Engineer: The target is an EcsC family protein from Planctomycetota, possibly a single domain: MNDESASSSSWLVHQWVIAGIISAGARFVPIPFVDEQVQKRCRRFVVQQTLVAHRSSLTSEDLASFYSTDSGCLGGCLGMVVRAPLKLLLFPIRKIVTIFTSVRGVPLEIMRTVLIGRTLDRYLETGWLSKTTLKEDGLPSRAMQMRTAFEIAYAQMDWRTLRAAMSDALGTVDQWKAAAVSGAQKVFAHNEEAVEQTESIPAIEASANKVQSVLKRSETLALFAEFDHRFDEAIQDLRKNVHP

The starting nanobody, numbered sequentially, is: QVQLQESGGGLVQAGGSLRLSCAASGRTYEIFPMGWFRQAPGKEREFVATISLDGEKTYYTDSVKGRFTISRDNAKNTVYLQMNSLKPDDTAVYYCAAPRGATYLYYRPEEYNYWGQGTQVTVSS

The two are predicted to dock like this:
């Protein structure tokens, strides 16, 4: 194995984790829709950094349907309209639930953000994603195929053990929550490039190191391998019916 | 669903060259990277080389770096292994393989679901 490749991969994972922590921190900002905007920007940052790491000709916009937060996967216009009003209507209840389950919700957001980066990294490495191959006759765009496969695979996983391990790791970092909120506010006030700036915050860096150590455990690697398998199968299933 | 067929094996003197081909047929849109493995008598199947779908990323086991070159022609659904400066230690049955999806663990045989029948390469002293 090339040491340069291992170094690059480790740095990239660190960036994904920081973005995940910031995205999760937005859950504690008591302003409507801030969490969605910060989440979107954090996901765009993850995609941008991963594309840069591969020297890809793709832009984050080319992959927008893969990581977008603003509509249901494959949902119709009706689904989008219903979801948006319902979310706004439930704001007081959602705020109360977020307060009660804030620690539990943080690991899930970090995990999803990291998996977005990781899955993109895998598929860029294979050469499956390029400017000329994104659109295919008779199929959804490859970005949309990845979105659909992601949701299928993610829903099939048992994340309880990993969620608990990540909660425990974050619990060892003093003031991680306040730092994550501060980072989320910075990203909200500026743009996705502000995510990179948050790594200078000591509690963010400490939190990222703790989370990254959990991600390197053999049991976590096994869970990621299972997710990868389910994701890859979902991609093949989507493609099966078009190429009999 | 995917069939792989190797060709180009044979007997060659040490220092010589040989080019292996692996033709893929069937549902070739189901494969991503493709790789070459080899198995010498009494040994386990070992990784030789892999190539990404777009041909831009290649990986080799250390013992063949600088001597072997993997390439692909997607119009023909064929992957090639150009073997130069052959050594007796390169004697083995060479297998073409493809995984069902994307994998970081390209060097592990268990990540590959489609295998060819193999082609014998024999390098004499």
């Amino acid at each position: 194995m090339n040491d340069e490749s291992a170094s690059s991969s480790s740095w990239l994972v660190h960036q994904w984790v920081i973005a995940g922590i910031i995205s999760a921190g937005a859950r504690f900002v008591p302003i409507p829709f801030v969490d969605e905007q910060v989440q979107k920007r954090c996901r765009r940052f993850v995609v941008q950094q991963t594309l840069v790491a591969h020297r890809s000709s793709l832009t984050s916009e080319d992959l927008a349907s893969f990581y977008s937060t603003d509509s249901g996967c494959l949902g119709g216009c009706l689904g989008m309209v219903v979801r948006a009003p319902l979310k706004l209507l439930l704001f007081p209840i959602r705020k109360i639930v977020t307060i009660f389950t804030s620690v539990r919700g943080v690991p899930l957001e970090i995990m999803r953000t990291v998996l977005i980066g990781r899955t993109l990294d895998r598929y860029l490495e294979t050469g499956w994603l390029s400017k000329t191959t994104l659109k295919e006759d008779g199929l959804p765009s490859r970005a949309m195929q990845m979105r659909t496969a992601f949701e299928i695979a993610y829903a099939q996983m048992d994340w309880r053990t990993l969620r608990a391990a990540m909660s425990d790791a974050l619990g060892t970092v003093d003031q991680w929550k306040a730092a994550a909120v501060s980072g989320a506010q910075k990203v909200f006030a500026h743009n996705e490039e502000a995510v990179e700036q948050t790594e200078s915050i000591p509690a963010i860096e400490a939190s990222a190191n703790k989370v990254q150590s959990v991600l390197k455990r053999s049991e976590t690697l096994a869970l990621f391998a299972e997710f990868d398998h389910r994701f890859d199968e979902a991609i093949q299933d989507l493609r099966k019916n078009v190429h009999p | 669903q995917v069939q792989l067929q190797e060709s180009g094996g044979g007997l060659v003197q040490a220092g010589g060259s040989l080019r292996l081909s692996c033709a893929a047929s069937g549902r070739t849109y189901e494969i991503f990277p493709m790789g070459w493995f080899r198995q010498a008598p009494g040994k386990e199947r070992e990784f030789v080389a892999t190539i990404s779908l777009d041909g831009e990323k290649t990986y080799y086991t250390d013992s063949v770096k600088g001597r072997f070159t993997i390439s692909r022609d997607n119009a023909k659904n064929t992957v090639y292994l150009q073997m130069n400066s052959l050594k007796p230690d390169d004697t083995a049955v060479y297998y073409c393989a493809a995984p069902r999806g994307a994998t970081y663990l390209y060097y592990r045989p268990e990540e590959y679901n489609y295998w060819g029948q193999g082609t014998q390469v024999t390098v004499s002293s």

How does it sit?

Analyst: Every structure and outcome here comes from computation, with nothing measured. The binder's CDR1 rests on the target's Y123, W128, R239 and K240. CDR2 covers target residues E125 to W128, while CDR3 hydrogen-bonds to D121, R122, D232 and Q236.

Engineer: Is the T28H/Y106F variant a weaker or stronger predicted partner?

Analyst: Stronger, and it becomes the current lead. In CDR1, T28 has no stable contact, whereas H28 lies against the target's Q236. In CDR3, Y106 only grazes the target's M1, while the more hydrophobic F106 settles against it. The binder's I31 and F32 also gain contacts. Neither substitution can be credited alone.

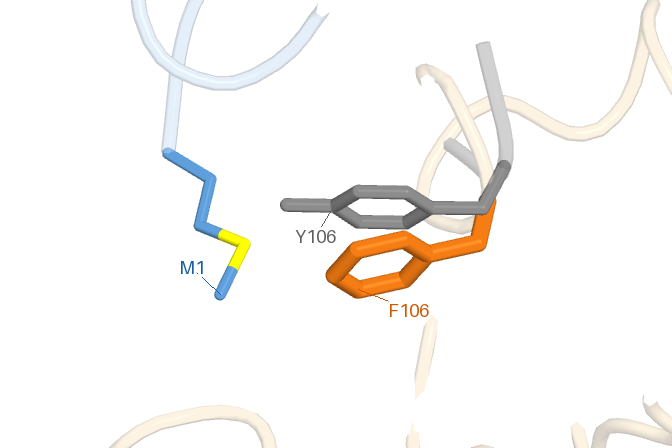
Y106F beside target M1, with the old side chain gray, the new one orange and target residues blue. In every panel, a dashed line is a polar contact in that particular model; the text counts only contacts that most of the models share.

Engineer: True or false: L53W would boost predicted affinity.

Analyst: False; it falls sharply. L53 in CDR2 makes a backbone hydrogen bond with the target's T126 and nestles against G127 and W128. Tryptophan yields no reliable pose, perhaps because its large rings cannot fit so close to the target's backbone.

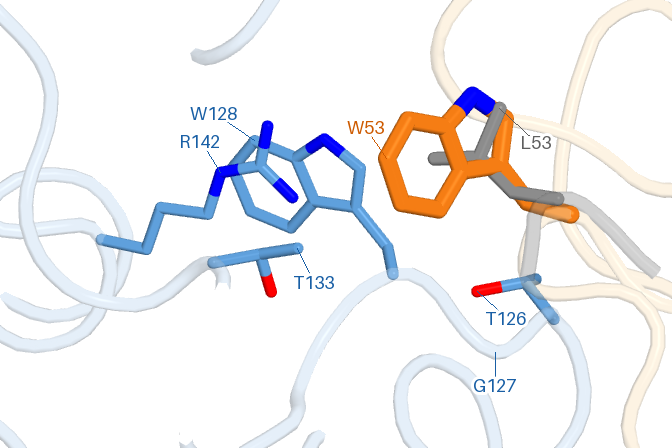
L53W with target T126, G127 and W128.

Engineer: Is R27N/S52Y expected to hold on as well as the current lead?

Analyst: No, far less well. R27 in CDR1 only brushes the target's K240, and S52 in CDR2 sits against T126. The variant cannot be placed with confidence. Tyrosine may crowd serine's small space, but either substitution could be responsible.

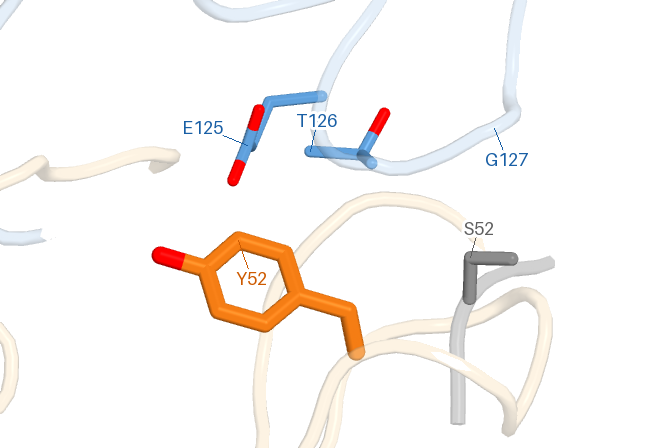
S52Y with target E125, T126 and G127.

Engineer: What does I31L do to modelled binding?

Analyst: It weakens it greatly. I31 in CDR1 touches the target's I235, Q236 and R239, while leucine keeps no lasting contact. The binder's F32 also loses target D232, though framework F47 picks up M1. These side chains are isomers, so the branch position probably matters.

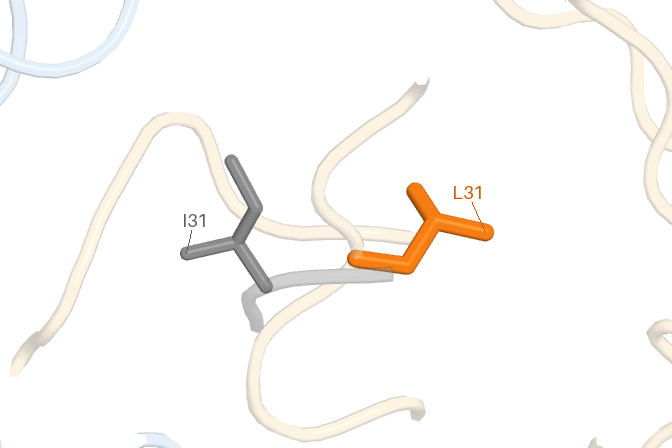
I31L, with the old binder overlaid on the new pose and no target residue close enough to draw.

Engineer: What would you anticipate from I31Y?

Analyst: A steep predicted decline. Isoleucine's fit against target I235, Q236 and R239 gives way to an uncertain pose. A long, rigid ring may not suit that space.

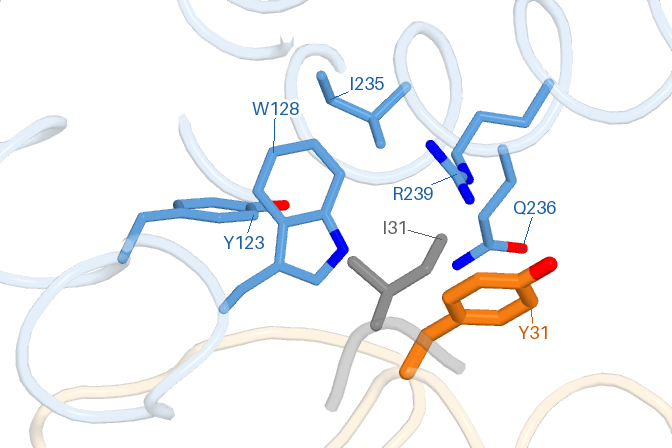
I31Y among target Y123, W128, I235, Q236 and R239.

Engineer: Does I31K make a weaker or stronger partner?

Analyst: Much weaker, by prediction, with no dependable pose. Lysine lacks isoleucine's compact shape and would bring positive charge near the target's R239, which may add to the cost.

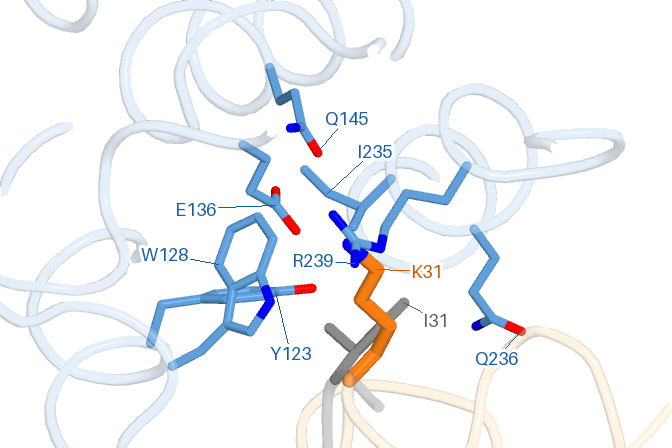
I31K overlaid on the earlier pose, near target W128, I235, Q236 and R239.

Engineer: True or false: Y104I would raise computed affinity.

Analyst: False; it stays about level, so the current lead stands. Y104 in CDR3 hydrogen-bonds to the target's S8 and D121 and touches A6, S7 and R122. Isoleucine gives up those bonds and lies against D121, R122 and E125. The binder's Y59 gains contact with E125, while I31 and F32 each lose a contact. Tyrosine's hydrogen bonds seem dispensable.

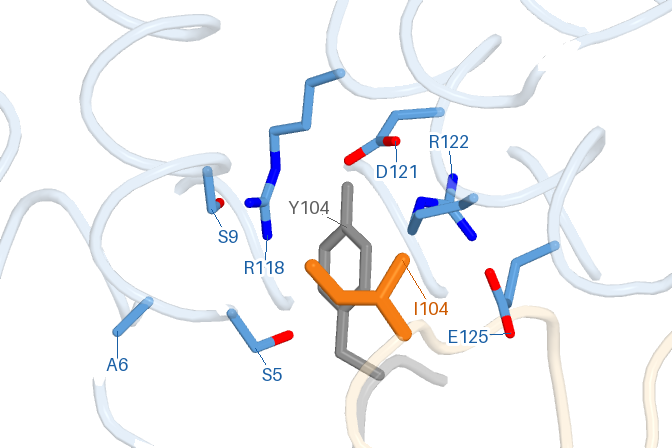
Y104I with target A6, D121, R122 and E125.

Engineer: Does G101N keep its grip in the prediction?

Analyst: No, it holds on far less well. G101 in CDR3 just skims the target's D232, and asparagine leaves no trustworthy pose. The loop may need glycine's flexibility or lack room for a side chain.

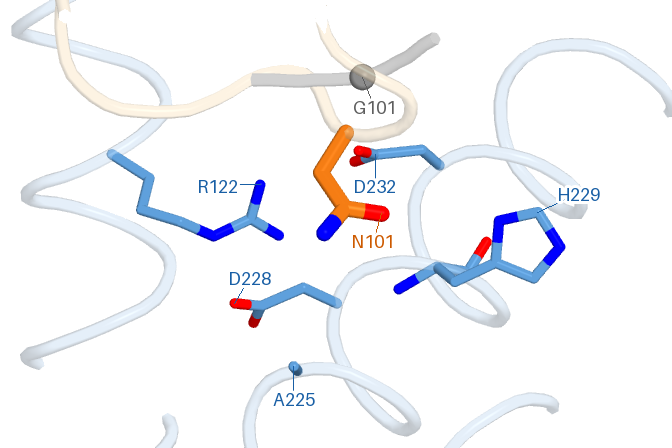
G101N with target R122, D228, H229 and D232.

Engineer: What does Y104R do to predicted binding?

Analyst: It strengthens it, and this becomes the current lead. Arginine trades tyrosine's hydrogen bonds for packing and salt bridges with the target's D121 and E125, and the binder's Y59 gains contact with E125. A long, positive side chain suits this acidic patch, though reach may matter more than charge.

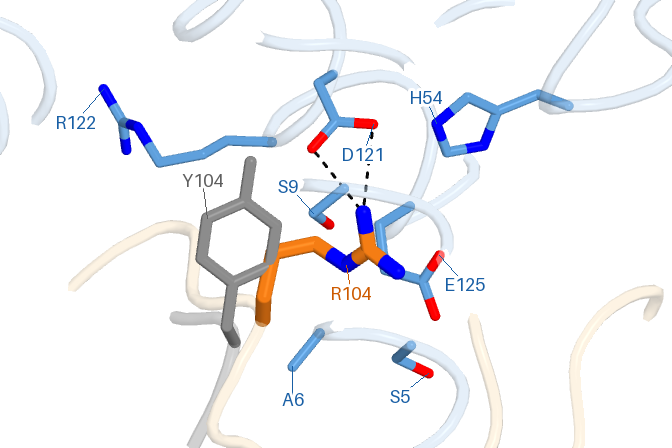
Y104R with target A6, D121, R122 and E125.

Engineer: What would you expect from F32Y?

Analyst: A predicted improvement, which is carried forward. F32 in CDR1 rests against the target's Y123 and Q236. Tyrosine keeps that packing and hydrogen-bonds to both, so the hydroxyl probably helps by finding polar partners already within reach. The binder's Y107 also gains a hydrogen bond to target D3.

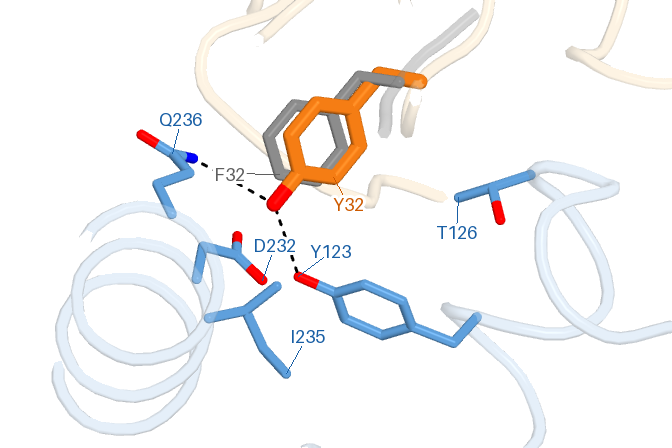
F32Y with target Y123, D232, I235 and Q236.

Engineer: Is I31F modelled as a weaker or stronger partner?

Analyst: Far weaker. In the current lead, I31 touches the target's W128 and R239, and phenylalanine does too. However, the binder's R27 loses its packing against H243, and H28 and Y32 lose theirs against Q236. The ring may nudge the rest of CDR1 out of place.

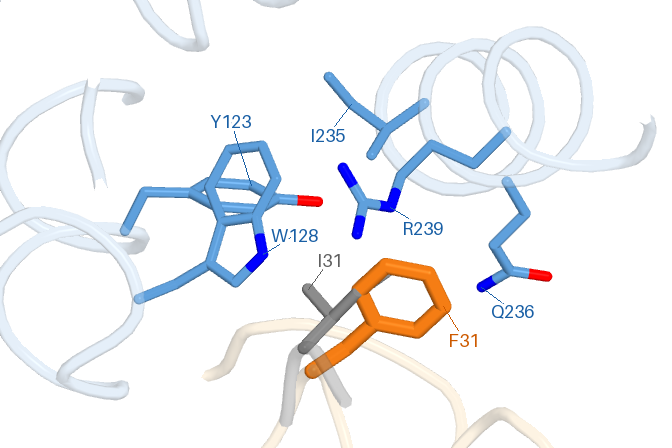
I31F among target Y123, W128, Q236 and R239.

Engineer: True or false: E30V would boost expected affinity.

Analyst: False; it drops steeply. E30 in CDR1 forms a salt bridge with the target's R239, while valine finds no consistent partner. The pose shifts, and the binder's R27, H28 and I31 lose contacts with H243, Q236 and R239, respectively. The charge pair likely anchors the loop.

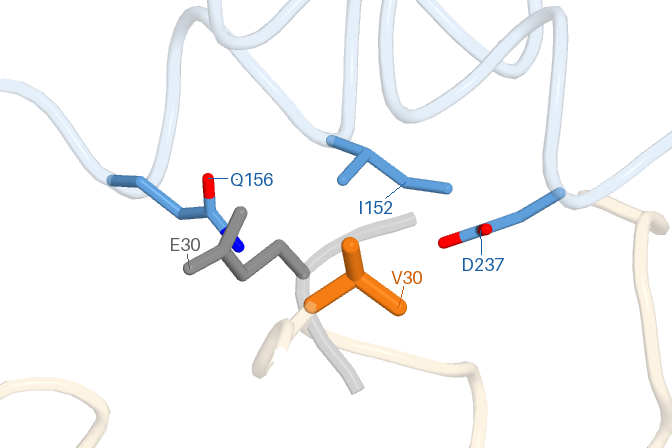
E30V, with the old binder overlaid on the new pose, near target I152, Q156 and D237.

Engineer: Is R104M predicted to hold on as well as before?

Analyst: Yes, about as well, and the current lead keeps arginine. Methionine loses both salt bridges and a hydrogen bond to the backbone of target A6, yet lies along D121, R122 and E125. The binder's H28 also loses Q236. Charge therefore seems optional, and a long, flexible chain may suffice. Isoleucine touches the same three residues, so contacts alone do not explain the ranking here.

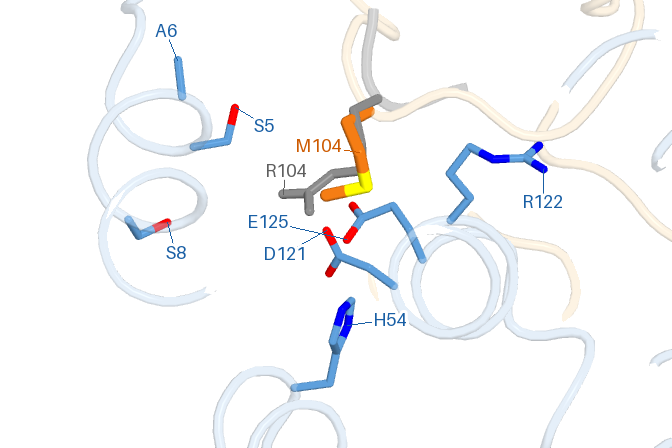
R104M with target A6, D121, R122 and E125.

Engineer: What does L53R do to computed binding?

Analyst: It weakens it severely. Leucine's backbone bond to target T126 and its fit against G127 and W128 give way to a doubtful pose. As with tryptophan, this spot may reject anything larger than leucine.

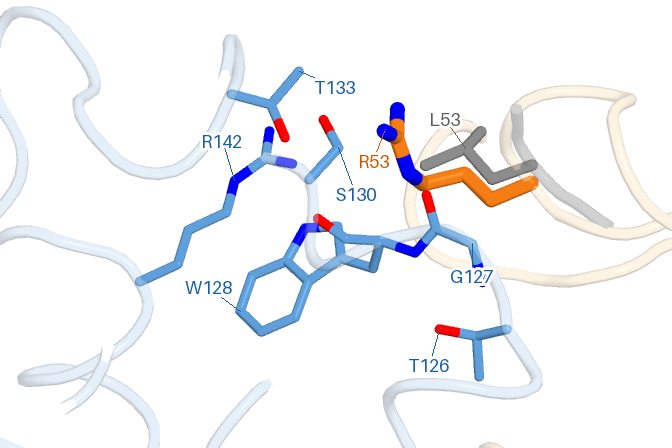
L53R overlaid on the earlier pose, near target T126, G127, W128 and R142.

Engineer: Which design comes out best?

Analyst: T28H/F32Y/Y104R/Y106F, which has a confidently modelled interface and is predicted to bind far better than the start: QVQLQESGGGLVQAGGSLRLSCAASGRHYEIYPMGWFRQAPGKEREFVATISLDGEKTYYTDSVKGRFTISRDNAKNTVYLQMNSLKPDDTAVYYCAAPRGATRLFYRPEEYNYWGQGTQVTVSS

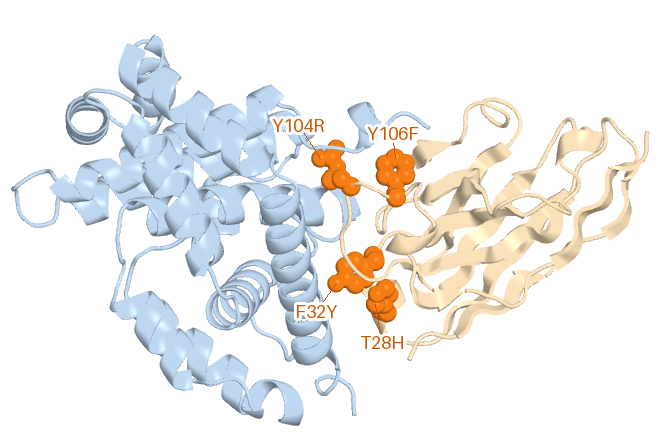
The final complex, with the target pale blue, the binder pale orange and the substituted side chains as orange spheres.

Engineer: What does this target want from a binder?

Analyst: In CDR1, the predictions favor glutamate at 30 facing the target's R239, isoleucine at 31 against W128 and R239, and tyrosine at 32 bonding to Y123 and Q236. In CDR2, they favor leucine at 53, with its backbone paired to target T126. In CDR3, they favor glycine at 101, between the backbone bonds made by the binder's R100 and A102, and arginine or methionine at 104 along target D121 and E125. H28 and F106 are supported only as a pair.

The predictions argue against enlarging binder positions 53 or 101, removing the charge at 30, combining R27N with S52Y, or replacing I31, even with leucine.